Mutations in a nanobody designed against a WYL domain-containing protein

The target was a WYL domain-containing protein from the Terrabacteria group, or possibly one domain of it: MSDPKVELARQVFKALWEAGPQGLDRDALAHALGVGDREMREAVELCAKLSARPSVAGAKPEVVGFDPMTRRYHIANSPEQADRIMAYALSYIRSSLERVLAYREARTLRWGDSEMPQTIQQALFEAENSMRRWR

The starting nanobody, numbered sequentially along its chain, was: QVQLQESGGGVVGPGGSLRLACAFSGRTSSIYATAWFRQTPGEERDFVAAIKWSDGDTSYGDFVEGRFTITRDNAKNTVNLQMNFLKPEDTADYYCAAVLWPDNDGEYDYWGQGTQVTVSS

Modelled complex:
Amino acid sequence: MSDPKVELARQVFKALWEAGPQGLDRDALAHALGVGDREMREAVELCAKLSARPSVAGAKPEVVGFDPMTRRYHIANSPEQADRIMAYALSYIRSSLERVLAYREARTLRWGDSEMPQTIQQALFEAENSMRRWR
Amino acid sequence: QVQLQESGGGVVGPGGSLRLACAFSGRTSSIYATAWFRQTPGEERDFVAAIKWSDGDTSYGDFVEGRFTITRDNAKNTVNLQMNFLKPEDTADYYCAAVLWPDNDGEYDYWGQGTQVTVSS
């Protein structure tokens, strides 16, 4: 049996491909897939990963994702659109890292750094270095 | 459902040319790309050429070395392979295939029956 998550990712690609350059907004894509918003977003994420590294001979990498300028999901039609899709994804990562660093600060203010696991401390150091490159 | 039918195969001398056609019927709106493959007995299929339907972007197997050209004819609903400067090594069954998604677990979705190309010295 084929993996249902992979099949849903295939359906994302099909829907966006048939829609053409204008793409589909959130509700239209979820409707086309017959699923709710959370499941649709998970399917888009898998579709994006798999389409970026094509497995069939002769296929080209495709950038699939949300373009904040159009407020729609697309298979990117230009490097500029691909850059907007990528920048949006990076902004989500940045927001998550900012939240984690706020947690660290609150933990330190309330309880100090004592007994903080070394693996967490190292991960926080790496997160801060990543944030500096993005500013 | 998509159906594919190859035509244009035959026998030709070395240095000659042939033009293969892949005709599509059924629901073709979802086709992402069409490719040609070839196979000789006892060997795995070799990738020959592919064309992306939205913009005509092409790719070719290394052995093609500029001798073949893949094109799409929207009016006739065909994908064609112009093969020039044919060599005996090009002798094979040629298959067209269509895929709806670039990742599809390495496999094309729909296949034709094949057409034989023979280059005899």
């Amino acid at each position: 049996m084929s993996d249902p998550k992979v099949e849903l990712a295939r359906q994302v690609f099909k829907a966006l491909w048939e829609a053409g350059p204008q793409g589909l907004d959130r509700d239209a894509l979820a409707h086309a897939l017959g699923v709710g918003d959370r499941e649709m977003r998970e399917a888009v994420e898998l579709c994006a990963k798999l389409s970026a590294r094509p497995s069939v001979a002769g296929a080209k990498p495709e950038v699939v994702g949300f373009d904040p300028m159009t407020r729609r999901y697309h298979i990117a039609n230009s490097p500029e659109q691909a850059d907007r899709i990528m920048a949006y994804a990076l902004s989500y990562i940045r927001s998550s890292l900012e939240r984690v660093l706020a947690y660290r600060e609150a933990r330190t203010l309330r309880w100090g750094d004592s007994e903080m696991p070394q693996t967490i401390q190292q991960a926080l150091f790496e997160a801060e270095n990543s944030m500096r490159r993005w500013r | 459902q998509v159906q594919l039918q190859e035509s244009g195969g035959g026998v030709v001398g070395p240095g000659g040319s042939l033009r293969l056609a892949c005709a599509f019927s059924g629901r073709t709106s979802s086709i992402y790309a069409t490719a040609w493959f070839r196979q000789t007995p006892g060997e795995e299929r070799d990738f020959v050429a592919a064309i992306k339907w939205s913009d005509g972007d092409t790719s070719y197997g290394d052995f093609v070395e500029g001798r073949f050209t893949i094109t799409r004819d929207n009016a006739k609903n065909t994908v064609n392979l112009q093969m020039n400067f044919l060599k005996p090594e090009d002798t094979a069954d040629y298959y067209c295939a269509a895929v709806l998604w670039p990742d599809n677990d390495g496999e094309y979705d729909y296949w034709g029956q094949g057409t034989q190309v023979t280059v005899s010295s």

All structures and binding outcomes described here were predicted by computer, not measured.

G106P, in the nanobody's CDR3, was predicted to diminish binding. The glycine backbone had formed a hydrogen bond with target S55, but the mutant could not be placed reliably on the target. Proline restricts the backbone and lacks an amide hydrogen, either of which may have disturbed this loop.

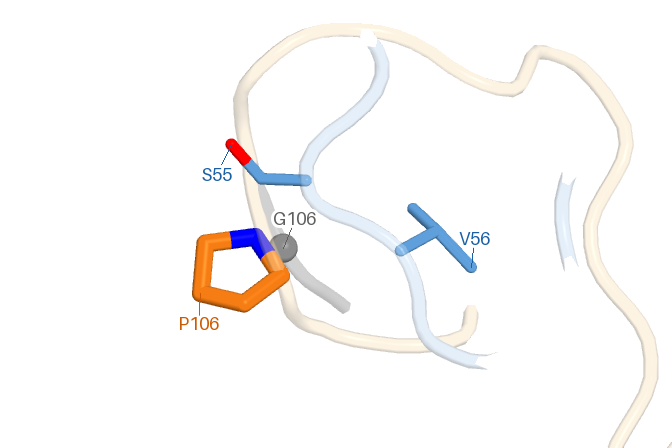
G106P is shown beside target S55 and V56, with the old residue in gray, the new one in orange and the target residues in blue. Here and below, any dashes link polar atoms that lie close in one sampled model; the text goes by what most predictions agree on, which may be fewer bonds.

Y32S+S54R+D57N was expected to hurt badly. In the starting design, Y32 of CDR1 lay against target F13, W17 and E62 and hydrogen-bonded to E62. In CDR2, S54 touched target W17, and D57 formed a salt bridge with target K60. The mutant's position was uncertain, so the lost ring, the lost negative charge and the bulky new arginine all remained possible causes.

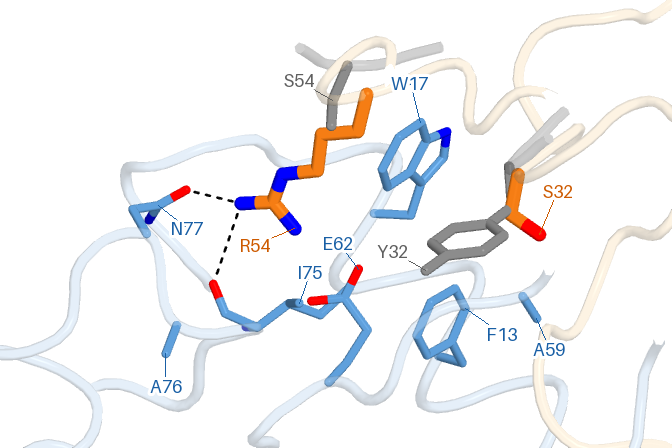
Y32S and S54R are shown with target residues including F13, W17 and E62.

A large predicted drop in binding followed S30N+Y32F+K52A. Binder S30 had touched target K14 and hydrogen-bonded to E18, while binder K52 had rested on target W17 and paired with E62. Phenylalanine lacks the tyrosine hydroxyl and alanine lacks the lysine charge, so target E62 may have been left short of polar partners. No dependable model of the complex was available to confirm this.

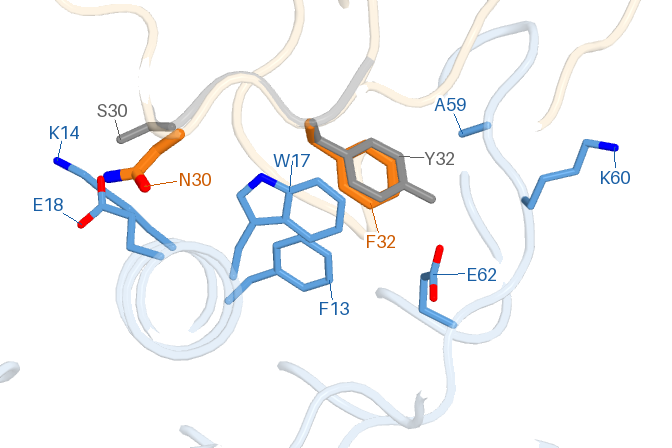
Y32F and S30N, overlaid on the earlier design's pose, appear near target F13, K14, W17, E18 and E62.

S59H, in CDR2, was predicted to diminish binding. Serine had hydrogen-bonded to the backbone of target G58, whereas histidine only leaned against target G58 and K60. The added bulk apparently did not repay the loss of a well-placed hydroxyl.

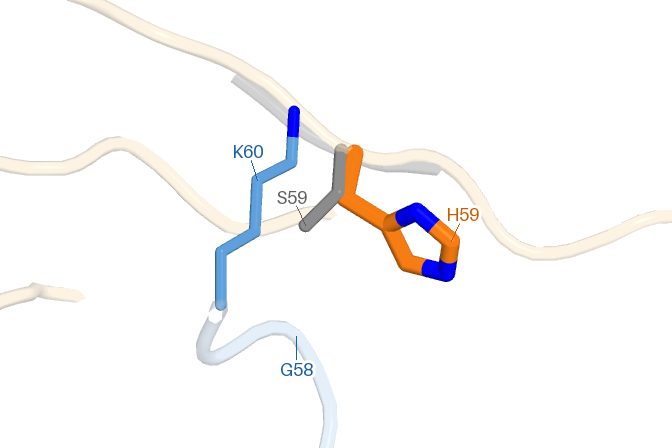
S59H is shown beside target G58 and K60.

T58E left predicted binding essentially unchanged. The backbone hydrogen bond from this CDR2 position to target K60 disappeared, and the glutamate only grazed that lysine. Binder D57 also lost its salt bridge to it, while binder Y32 gained contact with target A59. The extra negative charge thus made no new ion pair, and the starting design remained the running best.

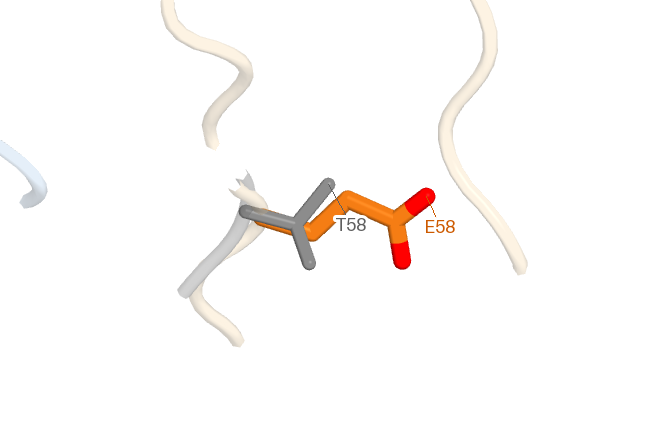
T58E is shown with no target residue near enough to be drawn.

W101F+D103N+D105Y, all in CDR3, was predicted to boost binding. The tryptophan had spread across target V6, A9, R10, F13 and L50 and hydrogen-bonded to S51; the smaller phenylalanine kept R10, F13 and L50. Binder N103 still hydrogen-bonded to target S55 and added bonds to the backbone of target L50 and R53. An asparagine amide can donate to backbone carbonyls, as a charged aspartate cannot, which may explain the fit. Binder Y105 retained a backbone bond to target S55 and covered target V6, which position 101 had vacated. No mutation could be credited alone, and all three were carried into the new running best.

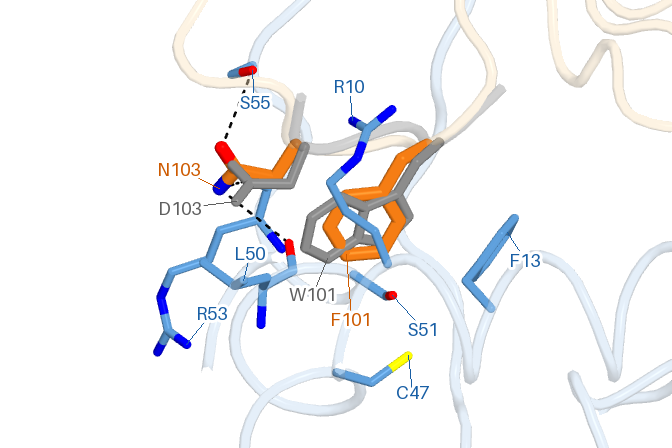
W101F and D103N are shown among target R10, F13, L50, R53 and S55.

F101I+N104D+Y105L was expected to hurt severely. In the running best, F101 lay on target R10, F13 and L50, N104 hydrogen-bonded to target R10 and S55, and Y105 covered target V6. The mutant had no trustworthy binding arrangement. Replacing flat rings with branched side chains may have spoiled the packing, although the aspartate could also have contributed.

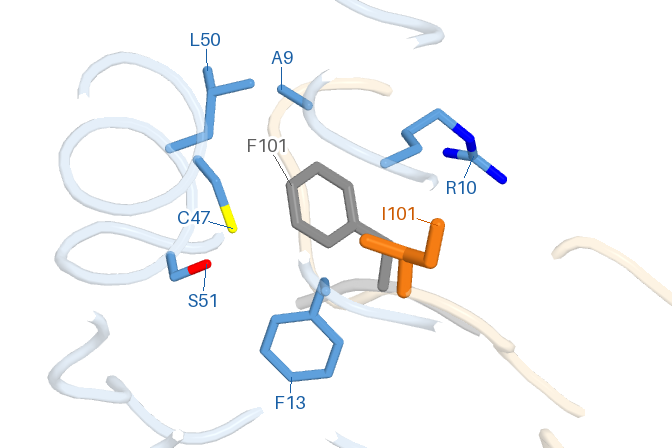
F101I is shown with target residues including R10, F13, C47 and L50.

F101E alone was predicted to diminish binding. The glutamate formed a salt bridge with target R10 and touched F13 and K14, but no longer reached L50. This suggested that covering the hydrophobic patch was worth more than pairing with the charge beside it.

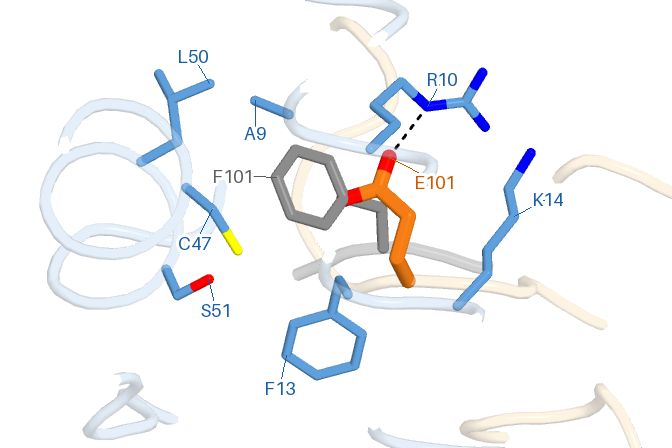
F101E is shown near target R10, F13, K14 and L50.

K52Y, in CDR2, was expected to help. In the running best, the lysine formed a salt bridge with target E62 but also lay against target K60, a like charge. Tyrosine kept the K60 contact, hydrogen-bonded to E62 and reached target W17. Removing a positive charge from beside K60 was one plausible benefit. This mutant became the running best.

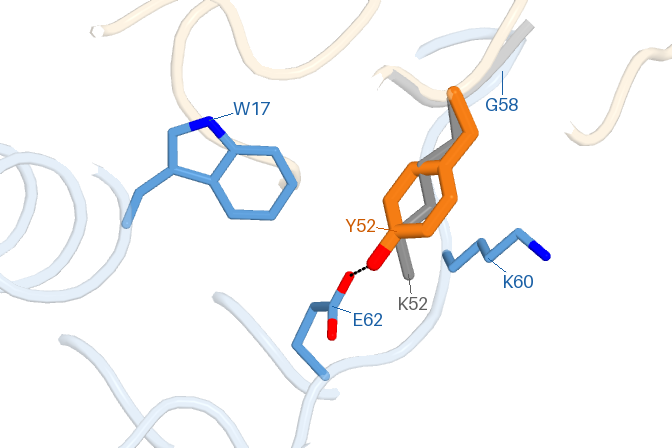
K52Y is shown with target W17, G58, K60 and E62.

T34S made no appreciable difference to predicted binding. Neither threonine nor serine at this CDR1 position had a persistent contact with the target, and the mutation was not kept.

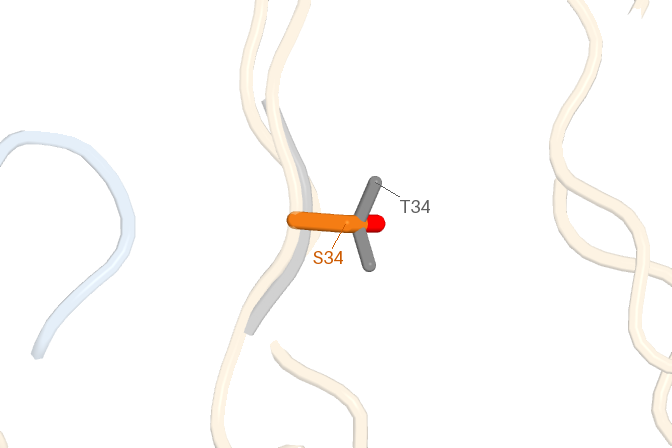
T34S is shown without target residues, none being close enough to draw.

Binding was predicted to diminish sharply with Y52F+F101S+G106A. Binder F52 touched target A59 and K60 but lost W17 and the hydrogen bond to E62. Binder S101 retained only target F13, while A106 kept its backbone bond to target S55 and pressed against that residue. Uncovering target R10 and L50 was a likely cost, though its share could not be separated from the other changes.

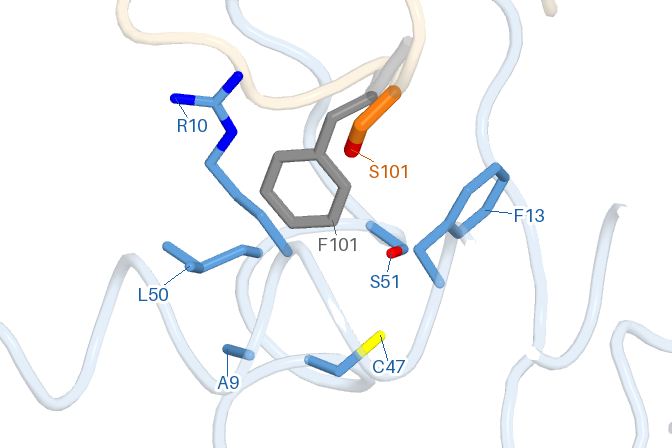
F101S is shown with target residues including R10, F13 and L50.

Y52S was predicted to boost binding further. Serine still touched target K60 but gave up the tyrosine's contacts with W17 and E62. The gains appeared elsewhere: binder W53 settled against target W17, binder S29 made a backbone hydrogen bond to the same tryptophan, and binder A33 met target G58. A small neutral residue may have let the neighboring loops seat better while still avoiding a like charge beside K60. S52 was carried forward in the running best.

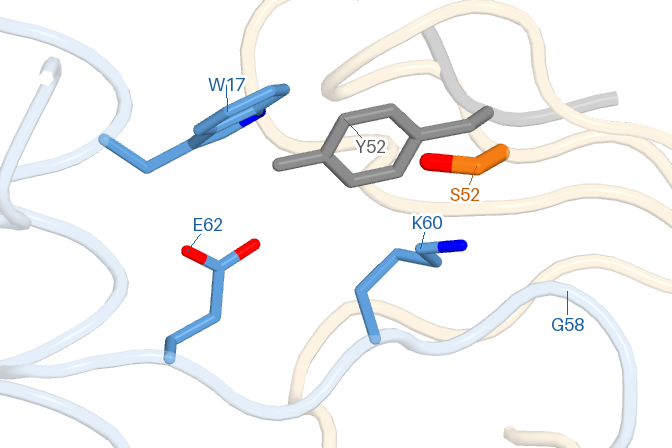
Y52S is shown with target W17, G58, K60 and E62.

F101L+G106Y+E107S was expected to hurt greatly. Binder F101 had by now extended its contacts to target C47, and leucine kept R10 and F13 but lost both C47 and L50. Binder Y106 preserved the backbone bond to target S55 while adding bulk against it, and position 107 only brushed target V56 before and after. Contacts from CDR1 and CDR2 to target W17, E18 and E62 also fell away, hinting that the CDR3 changes had shifted the wider interface.

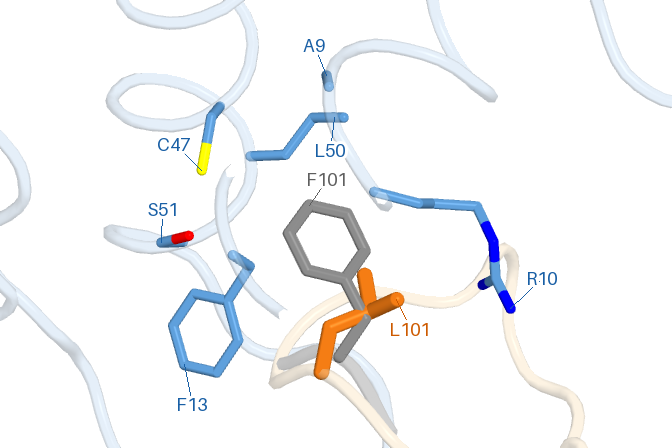
F101L is shown near target R10, F13, C47 and L50.

Y32F+G106I+Y108H brought a steep fall in predicted binding. Binder F32 kept the ring's packing but lost the hydrogen bonds to target E62 and the K60 backbone. Binder I106 no longer held target S55. In CDR3, Y108 had rested on target V56 and hydrogen-bonded to the A57 backbone, whereas histidine turned to target E7 and R10. Each mutation thus loosened the hold on the target loop from S55 to E62, and any of them may have mattered.

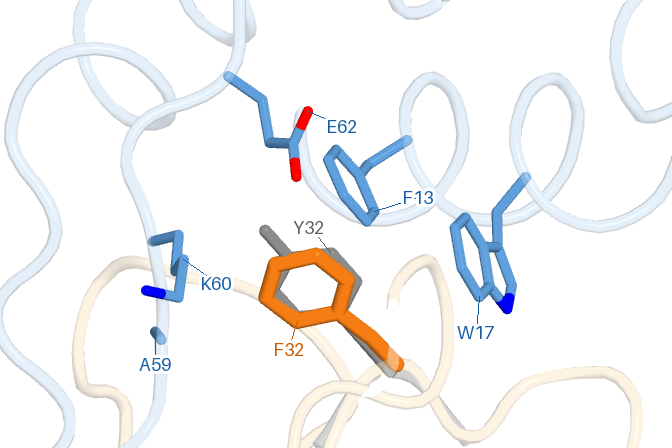
Y32F is shown among target F13, W17, A59, K60 and E62.

A33L, in CDR1, was expected to hurt. Leucine kept the alanine's contact with target G58 and added A59, but binder S29 lost contacts with target W17 and E18, and binder R27 no longer packed against target K14. The larger side chain may have lifted the rest of CDR1 off the target helix, and it was not kept.

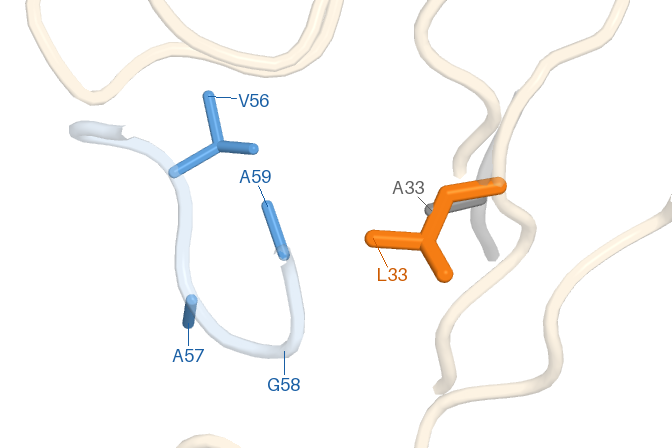
A33L is shown beside target V56, A57, G58 and A59.

The best design overall carried K52S+W101F+D103N+D105Y and was predicted to bind far better than the starting nanobody, with a confidently modelled interface. Its sequence was: QVQLQESGGGVVGPGGSLRLACAFSGRTSSIYATAWFRQTPGEERDFVAAISWSDGDTSYGDFVEGRFTITRDNAKNTVNLQMNFLKPEDTADYYCAAVLFPNNYGEYDYWGQGTQVTVSS

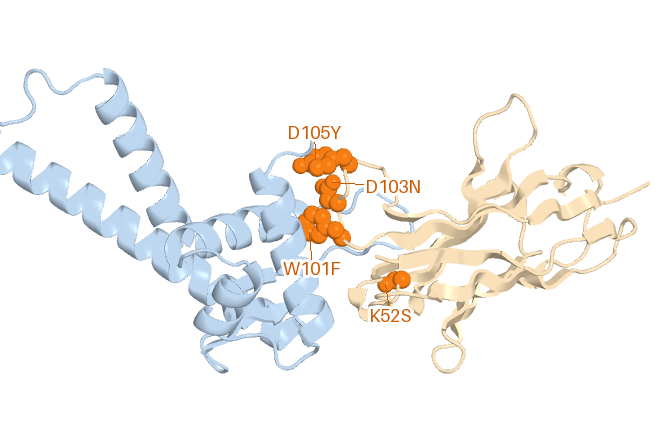
The whole final complex is shown with the target in pale blue, the binder in pale orange and the side chains that differ from the start as orange spheres.

The predictions favored a binder that covered the target's exposed helical surface while hydrogen-bonding along the adjoining loop. In CDR3, this meant an aromatic residue at 101, phenylalanine in the best design, over target R10, F13, C47 and L50. With it came an amide at 103 for the target backbone and a ring at 105 for target V6, a set tested only together. The backbone of binder P102, N104, Y105 and G106 held target S55, and binder Y108 met target V56 and A57. In CDR1 and CDR2, the favored design kept tyrosine at 32, with its ring on target F13 and W17 and its hydroxyl toward E62, along with a small neutral residue at 52 and aspartates at 55 and 57 facing target K60.

The predictions disfavored glutamate at binder position 101, proline at 106, and the larger side chains tried at 33 and 59. Every other mutant that removed the ring at 101, replaced G106 or altered Y32 also fared much worse, although always with accompanying mutations. A new salt bridge or an extra local contact was not enough to improve predicted binding when it came at the expense of existing packing or hydrogen bonds.